# Antibody Fv variants against a thioredoxin-like fold protein

The target was a thioredoxin-like fold domain-containing protein from Gammaproteobacteria.

Target sequence: MNVKIMATRECIHRPNLERELNELGVPYELLFVEENPEAVARYVVRHSPTLIVDDRVVFHGQPSEHELRAFFENADAKG

Starting Fv, numbered sequentially along the heavy (H:) and light (L:) chains: VH: EVTLKESGPALVKPTQTLTLTCTFSGFSLTKGVIVYGWIRQPPGKALEWLANILNGDDKYYNPSLKNRLTISKDTSKNQVVLTMTNMDPVDTATYYCARAENGYFTVWGQGTMVTVSS VL: DIQMTQSPSSLSASVGDRVTITCLASEDIYGFVAWYQQKPGKAPKLLIYAADNLQSGVPSRFSGSGSGTDYTLTISSLQPEDFATYYCQQTDMYPITFGGGTKVEIK

Backbone model:
């Protein structure tokens, strides 16, 4: 499972998303919008943060902690 | 319960550097990202955000005051320090320290009034 | 930078009135807005976070609503202790910005 966070450097919510992924034990790659214009275009990133799993946008912005946990618990069940 | 208290000079002369210290104490079971910030309020005017410092030592500043502000944290002393250079009478304000969760300032100090005058 | 335009700048109301305060953001802020109450000589107090979530200990007569660029704080039945200045704040991105404030006064 390949997880990426795309965010602006000014994003207020990115650190909380990082904390929540760490608490779930989910490894991720952080990509800043300012340095990754090709990824912005590829994923049509319109808001920060954007969570991408296996090359698909799964959240456009900071989800609730419940939504995030439910997504990764459901993803493990598919495995 | 977390409490915050600002300390520093009440009077500063123009061009001097202001140093404010926020001392935090108490205990919280908060699970969010802990952030400390400074907000000021000139008499009779709106709130103006100055700076935030995150637990990982990332720092963010109000760009209208860039190059004048420095924020730092000393967790061994439970302190956050704001330094503001080249003070001017327009900087006269009450300065608040506050603790935030994702930008929502949930705990505020009582504020300290700083007057900038010759 | 996101500007927050708060209206009205002041209002007069009676105890029991329904009071509505609005904030307009200069761009979509996706519900990342807080509302604060400030009484004279006191620090602000958080009332509402994430547009519509009531902070613990805040009376249920306070509510928030809105989406996109338009956000509203409502006091359903104004009480004597609610005469204060209210501020909105966007928390979508740095720099953090506040509205200009709304002073609610006794009619």
């Amino acid at each position: 499972m390949n997880v990426k966070i795309m965010a602006t450097r000014e994003c207020i919510h990115r650190p909380n998303l990082e904390r929540e992924l760490n608490e779930l034990g989910v490894p991720y790659e952080l990509l800043f919008v300012e340095e990754n214009p090709e990824a912005v275009a590829r994923y049509v990133v319109r808001h920060s943060p954007t969570l991408i799993v296996d090359d698909r946008v799964v959240f456009h912005g900071q989800p609730s902690e419940h939504e995030l946990r439910a997504f990764f618990e459901n993803a493990d069940a598919k495995g | 319960e977390v409490t915050l208290k600002e300390s520093g000079p009440a009077l500063v002369k123009p061009t001097q550097t202001l140093t404010l210290t926020c001392t935090f104490s108490g205990f919280s079971l908060t699970k969010g990202v802990i952030v400390y910030g400074w907000i000021r309020q000139p008499p009779g005017k709106a709130l103006e955000w100055l700076a935030n410092i995150l637990n990982g030592d990332d720092k963010y500043y109000n760009p209208s005051l860039k190059n004048r502000l420095t924020i730092s944290k000393d967790t061994s002393k439970n302190q956050v320090v704001l330094t503001m250079t080249n003070m001017d009478p327009v900087d006269t304000a009450t300065y608040y320290c506050a603790r935030a969760e994702n930008g929502y300032f949930t705990v505020w100090g009582q504020g300290t009034m700083v007057t900038v005058s010759s | 930078d996101i500007q927050m335009t708060q209206s009205p700048s002041s209002l007069s109301a009676s105890v029991g009135d329904r009071v509505t305060i609005t904030c307009l953001a200069s761009e979509d802020i996706y519900g990342f807005v807080a509302w604060y109450q400030q009484k004279p000589g006191k620090a602000p107090k958080l009332l509402i976070y994430a547009a519509d979530n009531l902070q613990s200990g805040v009376p249920s007569r306070f509510s928030g609503s809105g989406s996109g660029t338009d956000y509203t704080l409502t006091i359903s039945s104004l009480q004597p202790e609610d005469f204060a200045t209210y501020y909105c704040q966007q928390t979508d991105m740095y720099p953090i910005t506040f509205g200009g404030g709304t002073k609610v006064e006794i009619k």

All structures and binding effects described here were computed rather than measured.

## CDR-L3 and the heavy-chain contacts at target R9 and R19

Under the first swap, L:I96D, predicted affinity fell below that of the starting design. L:I96 in CDR-L3 had rested against target I12, whereas the aspartate variant could not be placed reliably on the target. A charged carboxylate was probably a poor partner for that hydrophobic side chain. The starting Fv remained the working design.

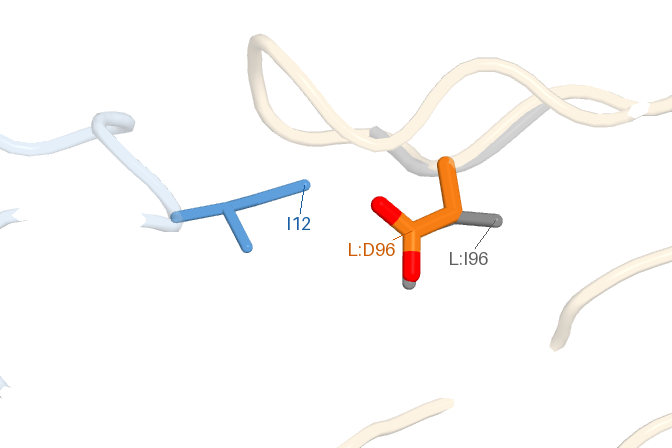
L:I96D laid onto the earlier pose beside target I12, with the old side chain in gray, the new one in orange and the target in blue. Each close-up shows one of several predicted models, with close polar atoms joined by dashes; the text goes by what most predictions agree on, which may be fewer bonds.

With H:K31V, the Fv was predicted to bind about as tightly as the working design, and the swap was not kept. The backbone of H:K31 in CDR-H1 had hydrogen-bonded to target R19, while valine made no lasting contact. Neither the lysine nor that bond appeared essential.

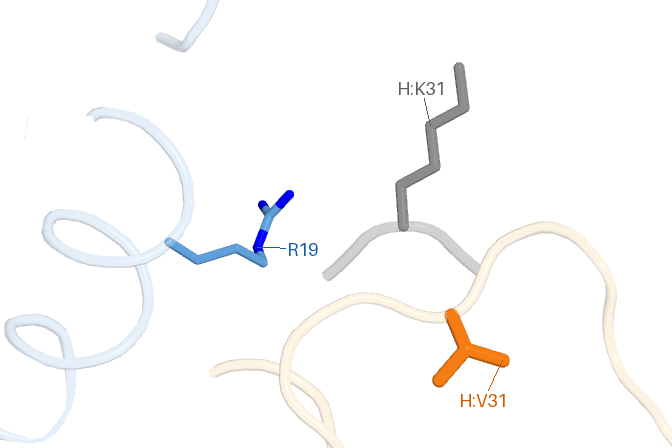
H:K31V with target R19.

The paired swaps H:Y60I/L:Y94L rendered the binder less potent in the predictions. H:Y60 in CDR-H2 had hydrogen-bonded to the backbone of target R9. L:Y94 in CDR-L3 had lain against target E10 and I12 and shared a backbone-to-backbone hydrogen bond with E10. The variant had no dependable binding geometry, and this round alone could not divide the blame.

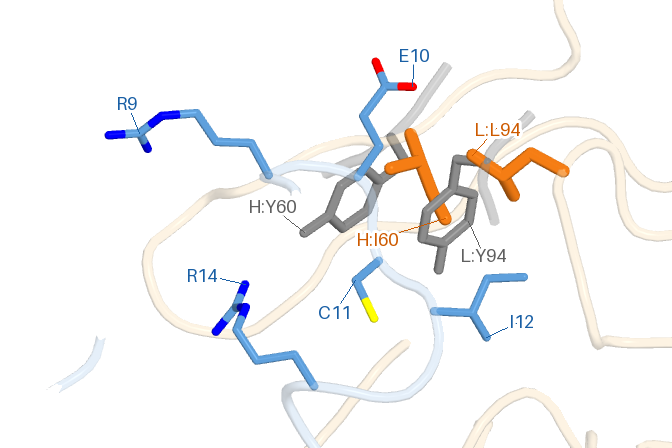
H:Y60I/L:Y94L with target R9, E10, C11, I12 and R14.

The binder bearing H:Y60S was computed to perform like the working design, which stayed unchanged. Serine gave up the bond to target R9 and formed nothing stable in its place. That tolerance pointed toward L:Y94L as the likelier problem in the previous round, although serine and isoleucine need not behave alike.

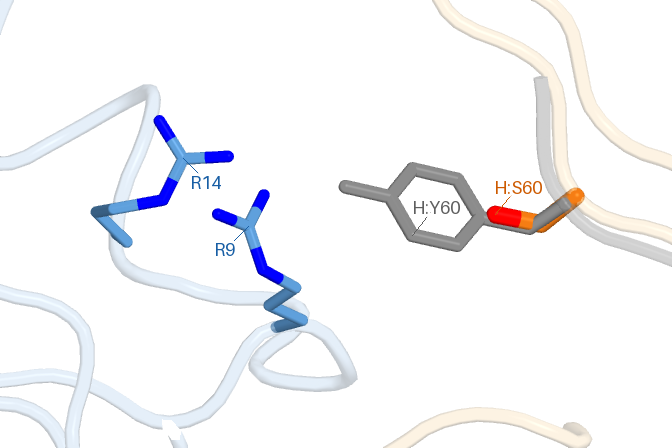
H:Y60S with target R9 and R14.

L:Y94F appeared to leave predicted affinity lower. Phenylalanine kept the ring that had covered target E10 and I12 and lacked only the hydroxyl, yet the complex could no longer be modelled with confidence. The hydroxyl seemed to matter, but the contacts did not show why, since the hydrogen bond to E10 had come from the backbone.

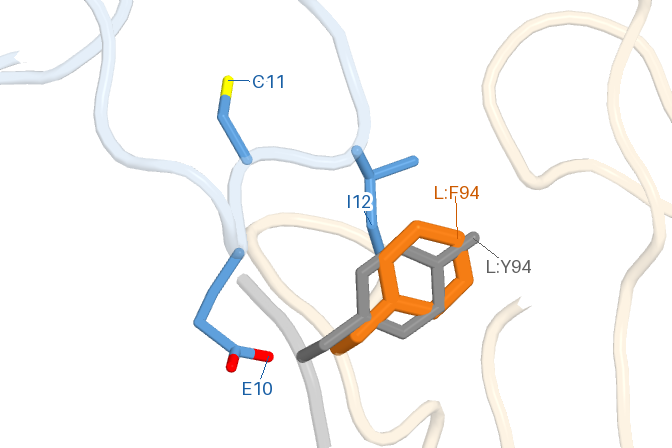
L:Y94F with target E10, C11 and I12.

Our calculations indicated that H:G32L/L:I96F disfavored complex formation. H:G32 in CDR-H1 had only grazed target N16 and R19, and L:I96 had sat against target I12. With both enlarged, no convincing bound arrangement emerged. Crowding at either site was plausible, but neither swap was tested alone.

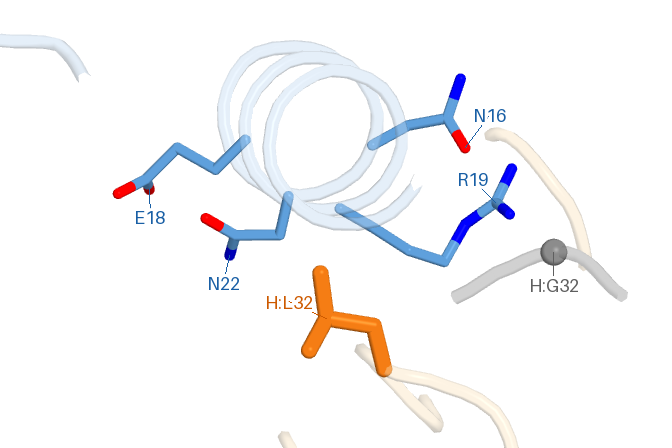
H:G32L laid onto the earlier pose, with target N16, E18, R19 and N22.

## Around target H13, H47 and the helix

Under L:D92V, modelled affinity moved downward. The CDR-L3 aspartate had formed a hydrogen bond with target H47, which a valine side chain cannot do. Losing a polar partner for the histidine may have been the cost, though the variant's placement was too uncertain to confirm this.

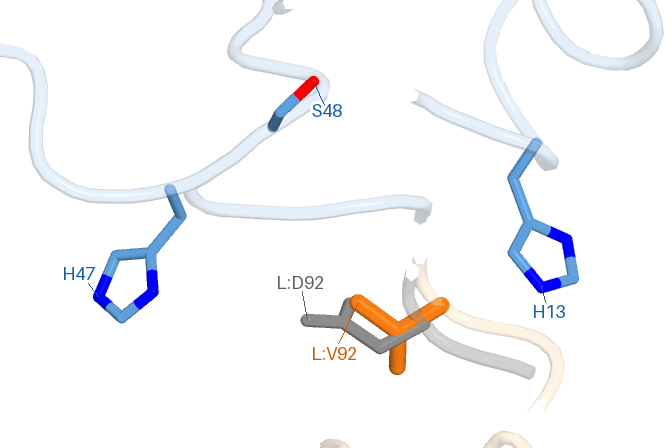
L:D92V with target H13, H47 and S48.

As for H:N102R/L:F32W, the Fv was predicted to bind far more tightly, and it became the working design. In CDR-H3, arginine retained the asparagine's packing against target N16 and added a salt bridge to target E20. In CDR-L1, tryptophan kept the contact with target H13 and extended to Q62. The backbone of H:G32 also gained a hydrogen bond to target R19. A long cation near an acidic residue and a broader aromatic surface both made chemical sense, but the credit belonged to the pair.

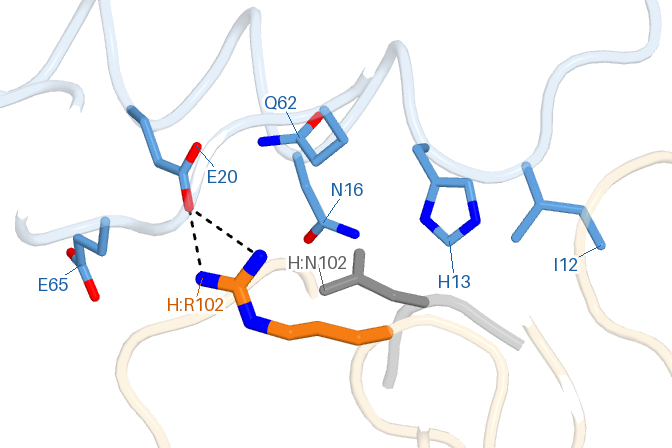
H:N102R with target I12, H13, N16, E20, Q62 and E65.

L:Y94V was expected to make the binder far less potent than this new working design. The tyrosine's packing on target E10 and I12 gave way to a poorly defined complex. A short, branched side chain probably could not span the same surface, and the two recent swaps had not made the tyrosine dispensable.

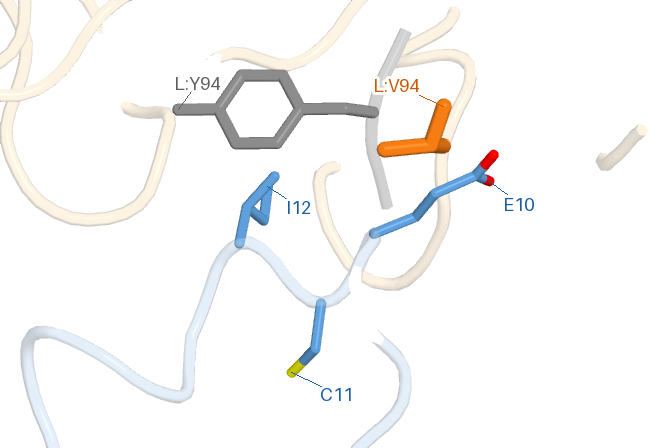
L:Y94V with target E10, C11 and I12.

The binder bearing H:G32Q/L:Y30T underperformed the working design in the calculations. Glutamine lost the glycine's backbone bond to target R19 and only brushed N16 and R19. In CDR-L1, threonine scarcely reached target H47, against which the tyrosine had packed. H:R102 also ended up near the like charge of target R19. Either lost contact could have contributed.

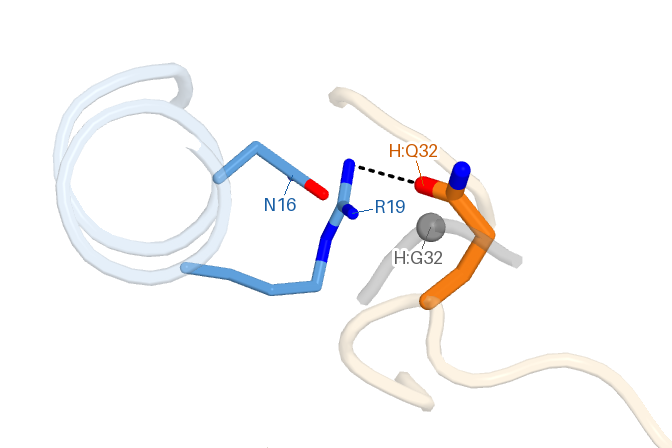
H:G32Q with target N16 and R19.

## CDR-H2 and the light-chain tyrosines

H:D58E seemed to leave predicted affinity higher and was carried into the working design. The CDR-H2 aspartate had hardly touched target R14, whereas glutamate formed a salt bridge with it. One extra methylene presumably brought the same charge within reach. The gain came even though H:G32 lost its backbone bond to target R19 and H:R102 lay close to that arginine, so neither change was prohibitive.

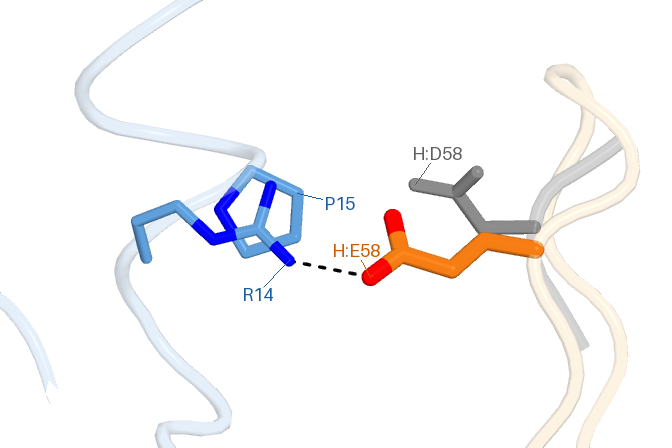
H:D58E with target R14 and P15.

With L:Y30L, the modelled Fv bound more loosely than the working design. Leucine still packed against target H47, as tyrosine had, so no lost contact explained the result. A flat aromatic ring may simply have suited the histidine better than an aliphatic side chain.

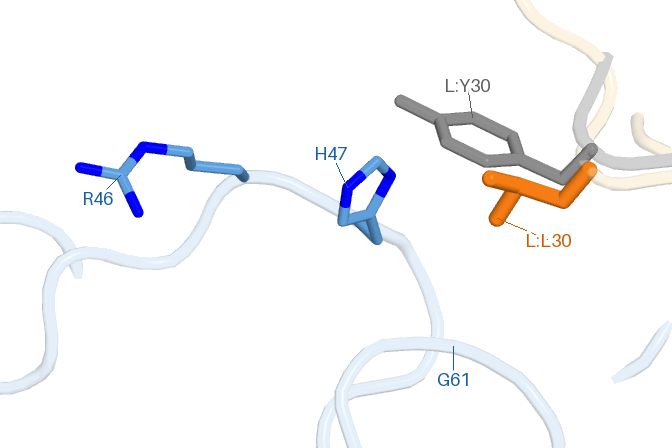
L:Y30L with target R46, H47 and G61.

H:R102S/L:Y30W lowered the binder's computed potency. Serine surrendered the packing on target N16 and the salt bridge to E20, keeping only faint contact with target I12 and H13. Tryptophan maintained the packing on target H47 and added a hydrogen bond to it. The contacts made the missing arginine the likelier cause, but the effect of tryptophan alone remained unknown.

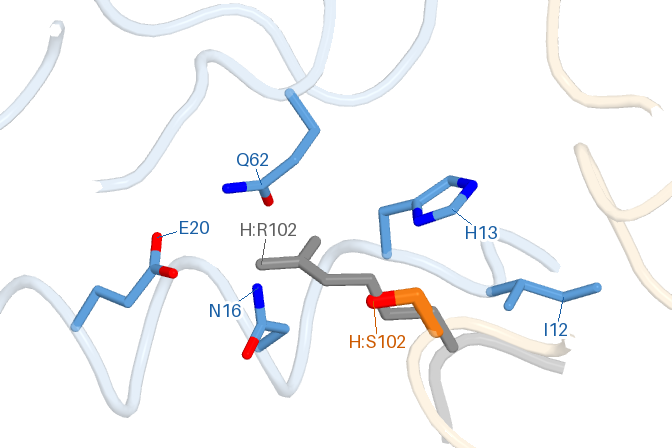
H:R102S with target I12, H13, N16, E20 and Q62.

The binder bearing L:Y94M was predicted to fall far short of the working design. Where tyrosine had lain across target E10 and I12, methionine yielded no trustworthy model of the complex. Together with the phenylalanine and valine results, this suggested that hydrophobicity was insufficient and that the site preferred a ring with a polar tip.

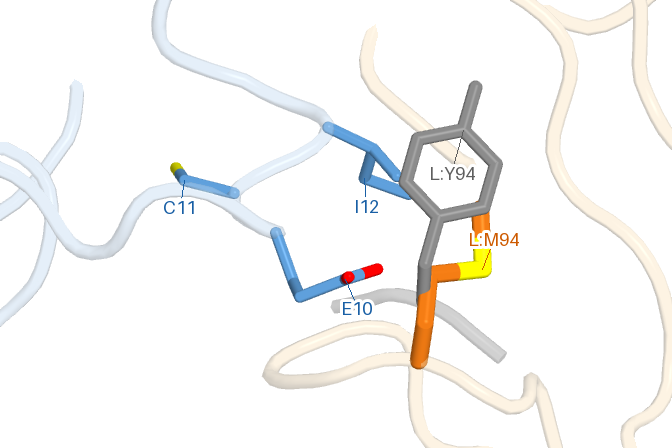
L:Y94M with target E10, C11 and I12.

## CDR-L3 at target H13 and CDR-H3 along the helix

L:T91H appeared to raise predicted affinity, and the swap joined the working design. Both threonine and histidine hydrogen-bonded to target H13 through their backbone, so the contacts did not account for the gain. The larger but still polar imidazole may have fitted the local space better or steadied CDR-L3.

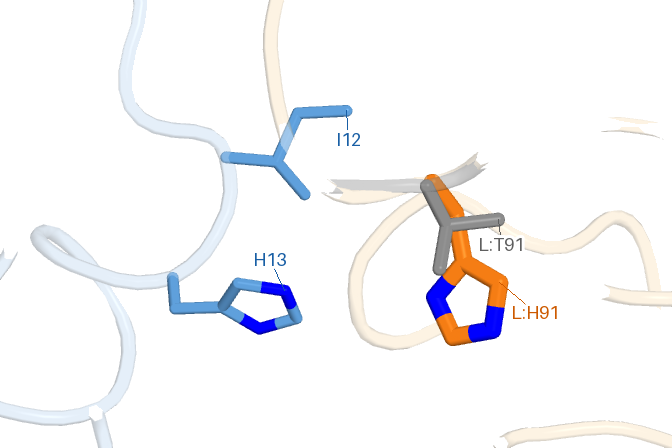
L:T91H with target I12 and H13.

According to our calculations, H:R102Y disfavored complex formation. Tyrosine preserved the packing against target N16 and removed the like-charge approach to R19, but it lost the salt bridge to E20. Bulk alone was apparently not enough, and positive charge here seemed worth more than any repulsion from target R19.

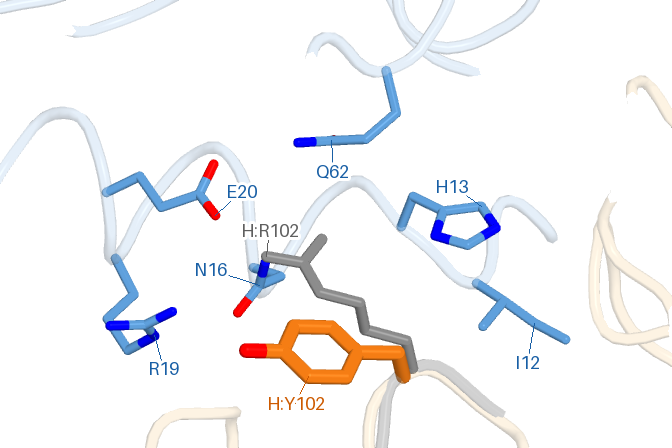
H:R102Y with target I12, H13, N16, R19, E20 and Q62.

Under L:H91F, predicted affinity dropped sharply. Phenylalanine kept the backbone bond to target H13 and packed against it, while H:R102 gained packing and L:W32 a hydrogen bond with the same histidine. However, H:R102 no longer lay near target R19 or bridged to E20. The nonpolar ring may have rearranged its neighbors unfavorably despite the added contacts, though the size of the loss was not clearly explained.

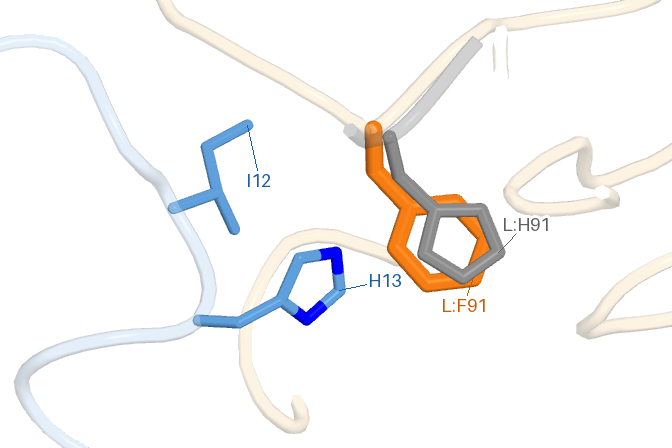
L:H91F with target I12 and H13.

In the case of H:R102K, the Fv was predicted to bind much like the working design, and arginine was retained. Lysine only skimmed target I12, H13 and N16, with neither the salt bridge to E20 nor the close approach to R19. Since lysine was tolerated and tyrosine was not, positive charge in this region may have mattered more than the specific bridge.

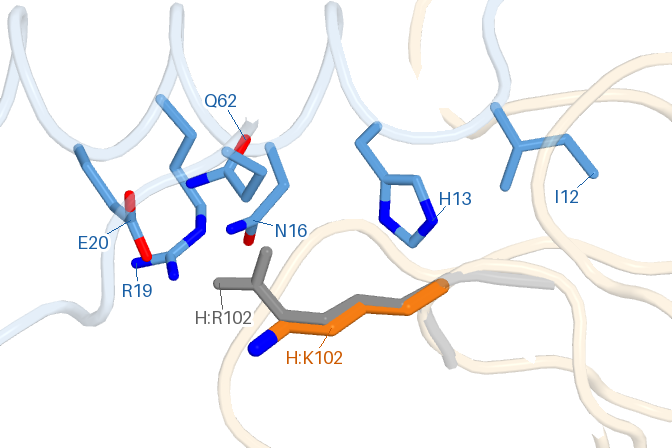
H:R102K with target I12, H13, N16, R19, E20 and Q62.

## The whole interface

The best design overall carried H:D58E/H:N102R/L:F32W/L:T91H. It was predicted to bind far better than the starting Fv, and its interface was modelled with confidence.

Final sequence: VH: EVTLKESGPALVKPTQTLTLTCTFSGFSLTKGVIVYGWIRQPPGKALEWLANILNGDEKYYNPSLKNRLTISKDTSKNQVVLTMTNMDPVDTATYYCARAERGYFTVWGQGTMVTVSS VL: DIQMTQSPSSLSASVGDRVTITCLASEDIYGWVAWYQQKPGKAPKLLIYAADNLQSGVPSRFSGSGSGTDYTLTISSLQPEDFATYYCQQHDMYPITFGGGTKVEIK

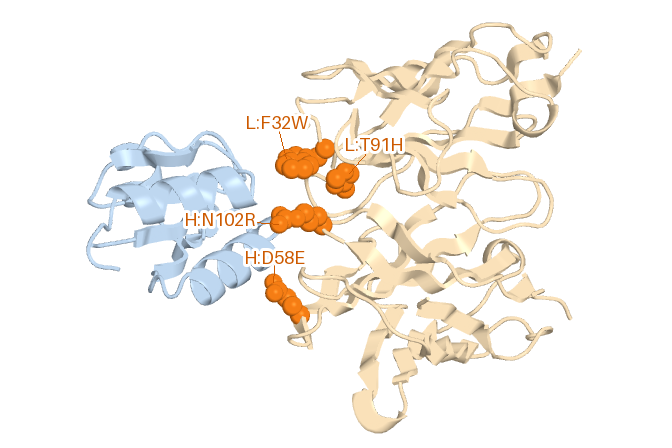
The whole final complex, with the target in pale blue, the binder in pale orange and the side chains that differ from the start as orange spheres.

On the light chain, the predictions favored tyrosine at L:94 against target E10 and I12, with hydrophobic L:I96 alongside. Around target H13 they favored histidine at L:91 and tryptophan at L:32, the latter tested only together with H:N102R. An aromatic residue at L:30 suited target H47. Aspartate was preferred to valine at L:92, although in the final complex its hydrogen bond ran backbone to backbone with target I12 rather than to H47.

On the heavy chain, the predictions favored complementary charges: a glutamate at H:58 long enough to reach target R14, and arginine or lysine at H:102 beside the helix bearing N16 and E20. H:V33 and H:L54 packed against target P15 but were never varied. H:K31 and H:Y60 each tolerated a swap in the starting design, although H:Y60 also bonded to target R14 in the final one.

The predictions argued against replacing L:Y94, putting an acid at L:96, or using leucine at L:30, phenylalanine at L:91 or a neutral residue at H:102. Enlarging H:G32 also looked unfavorable, though it was tried only in paired swaps.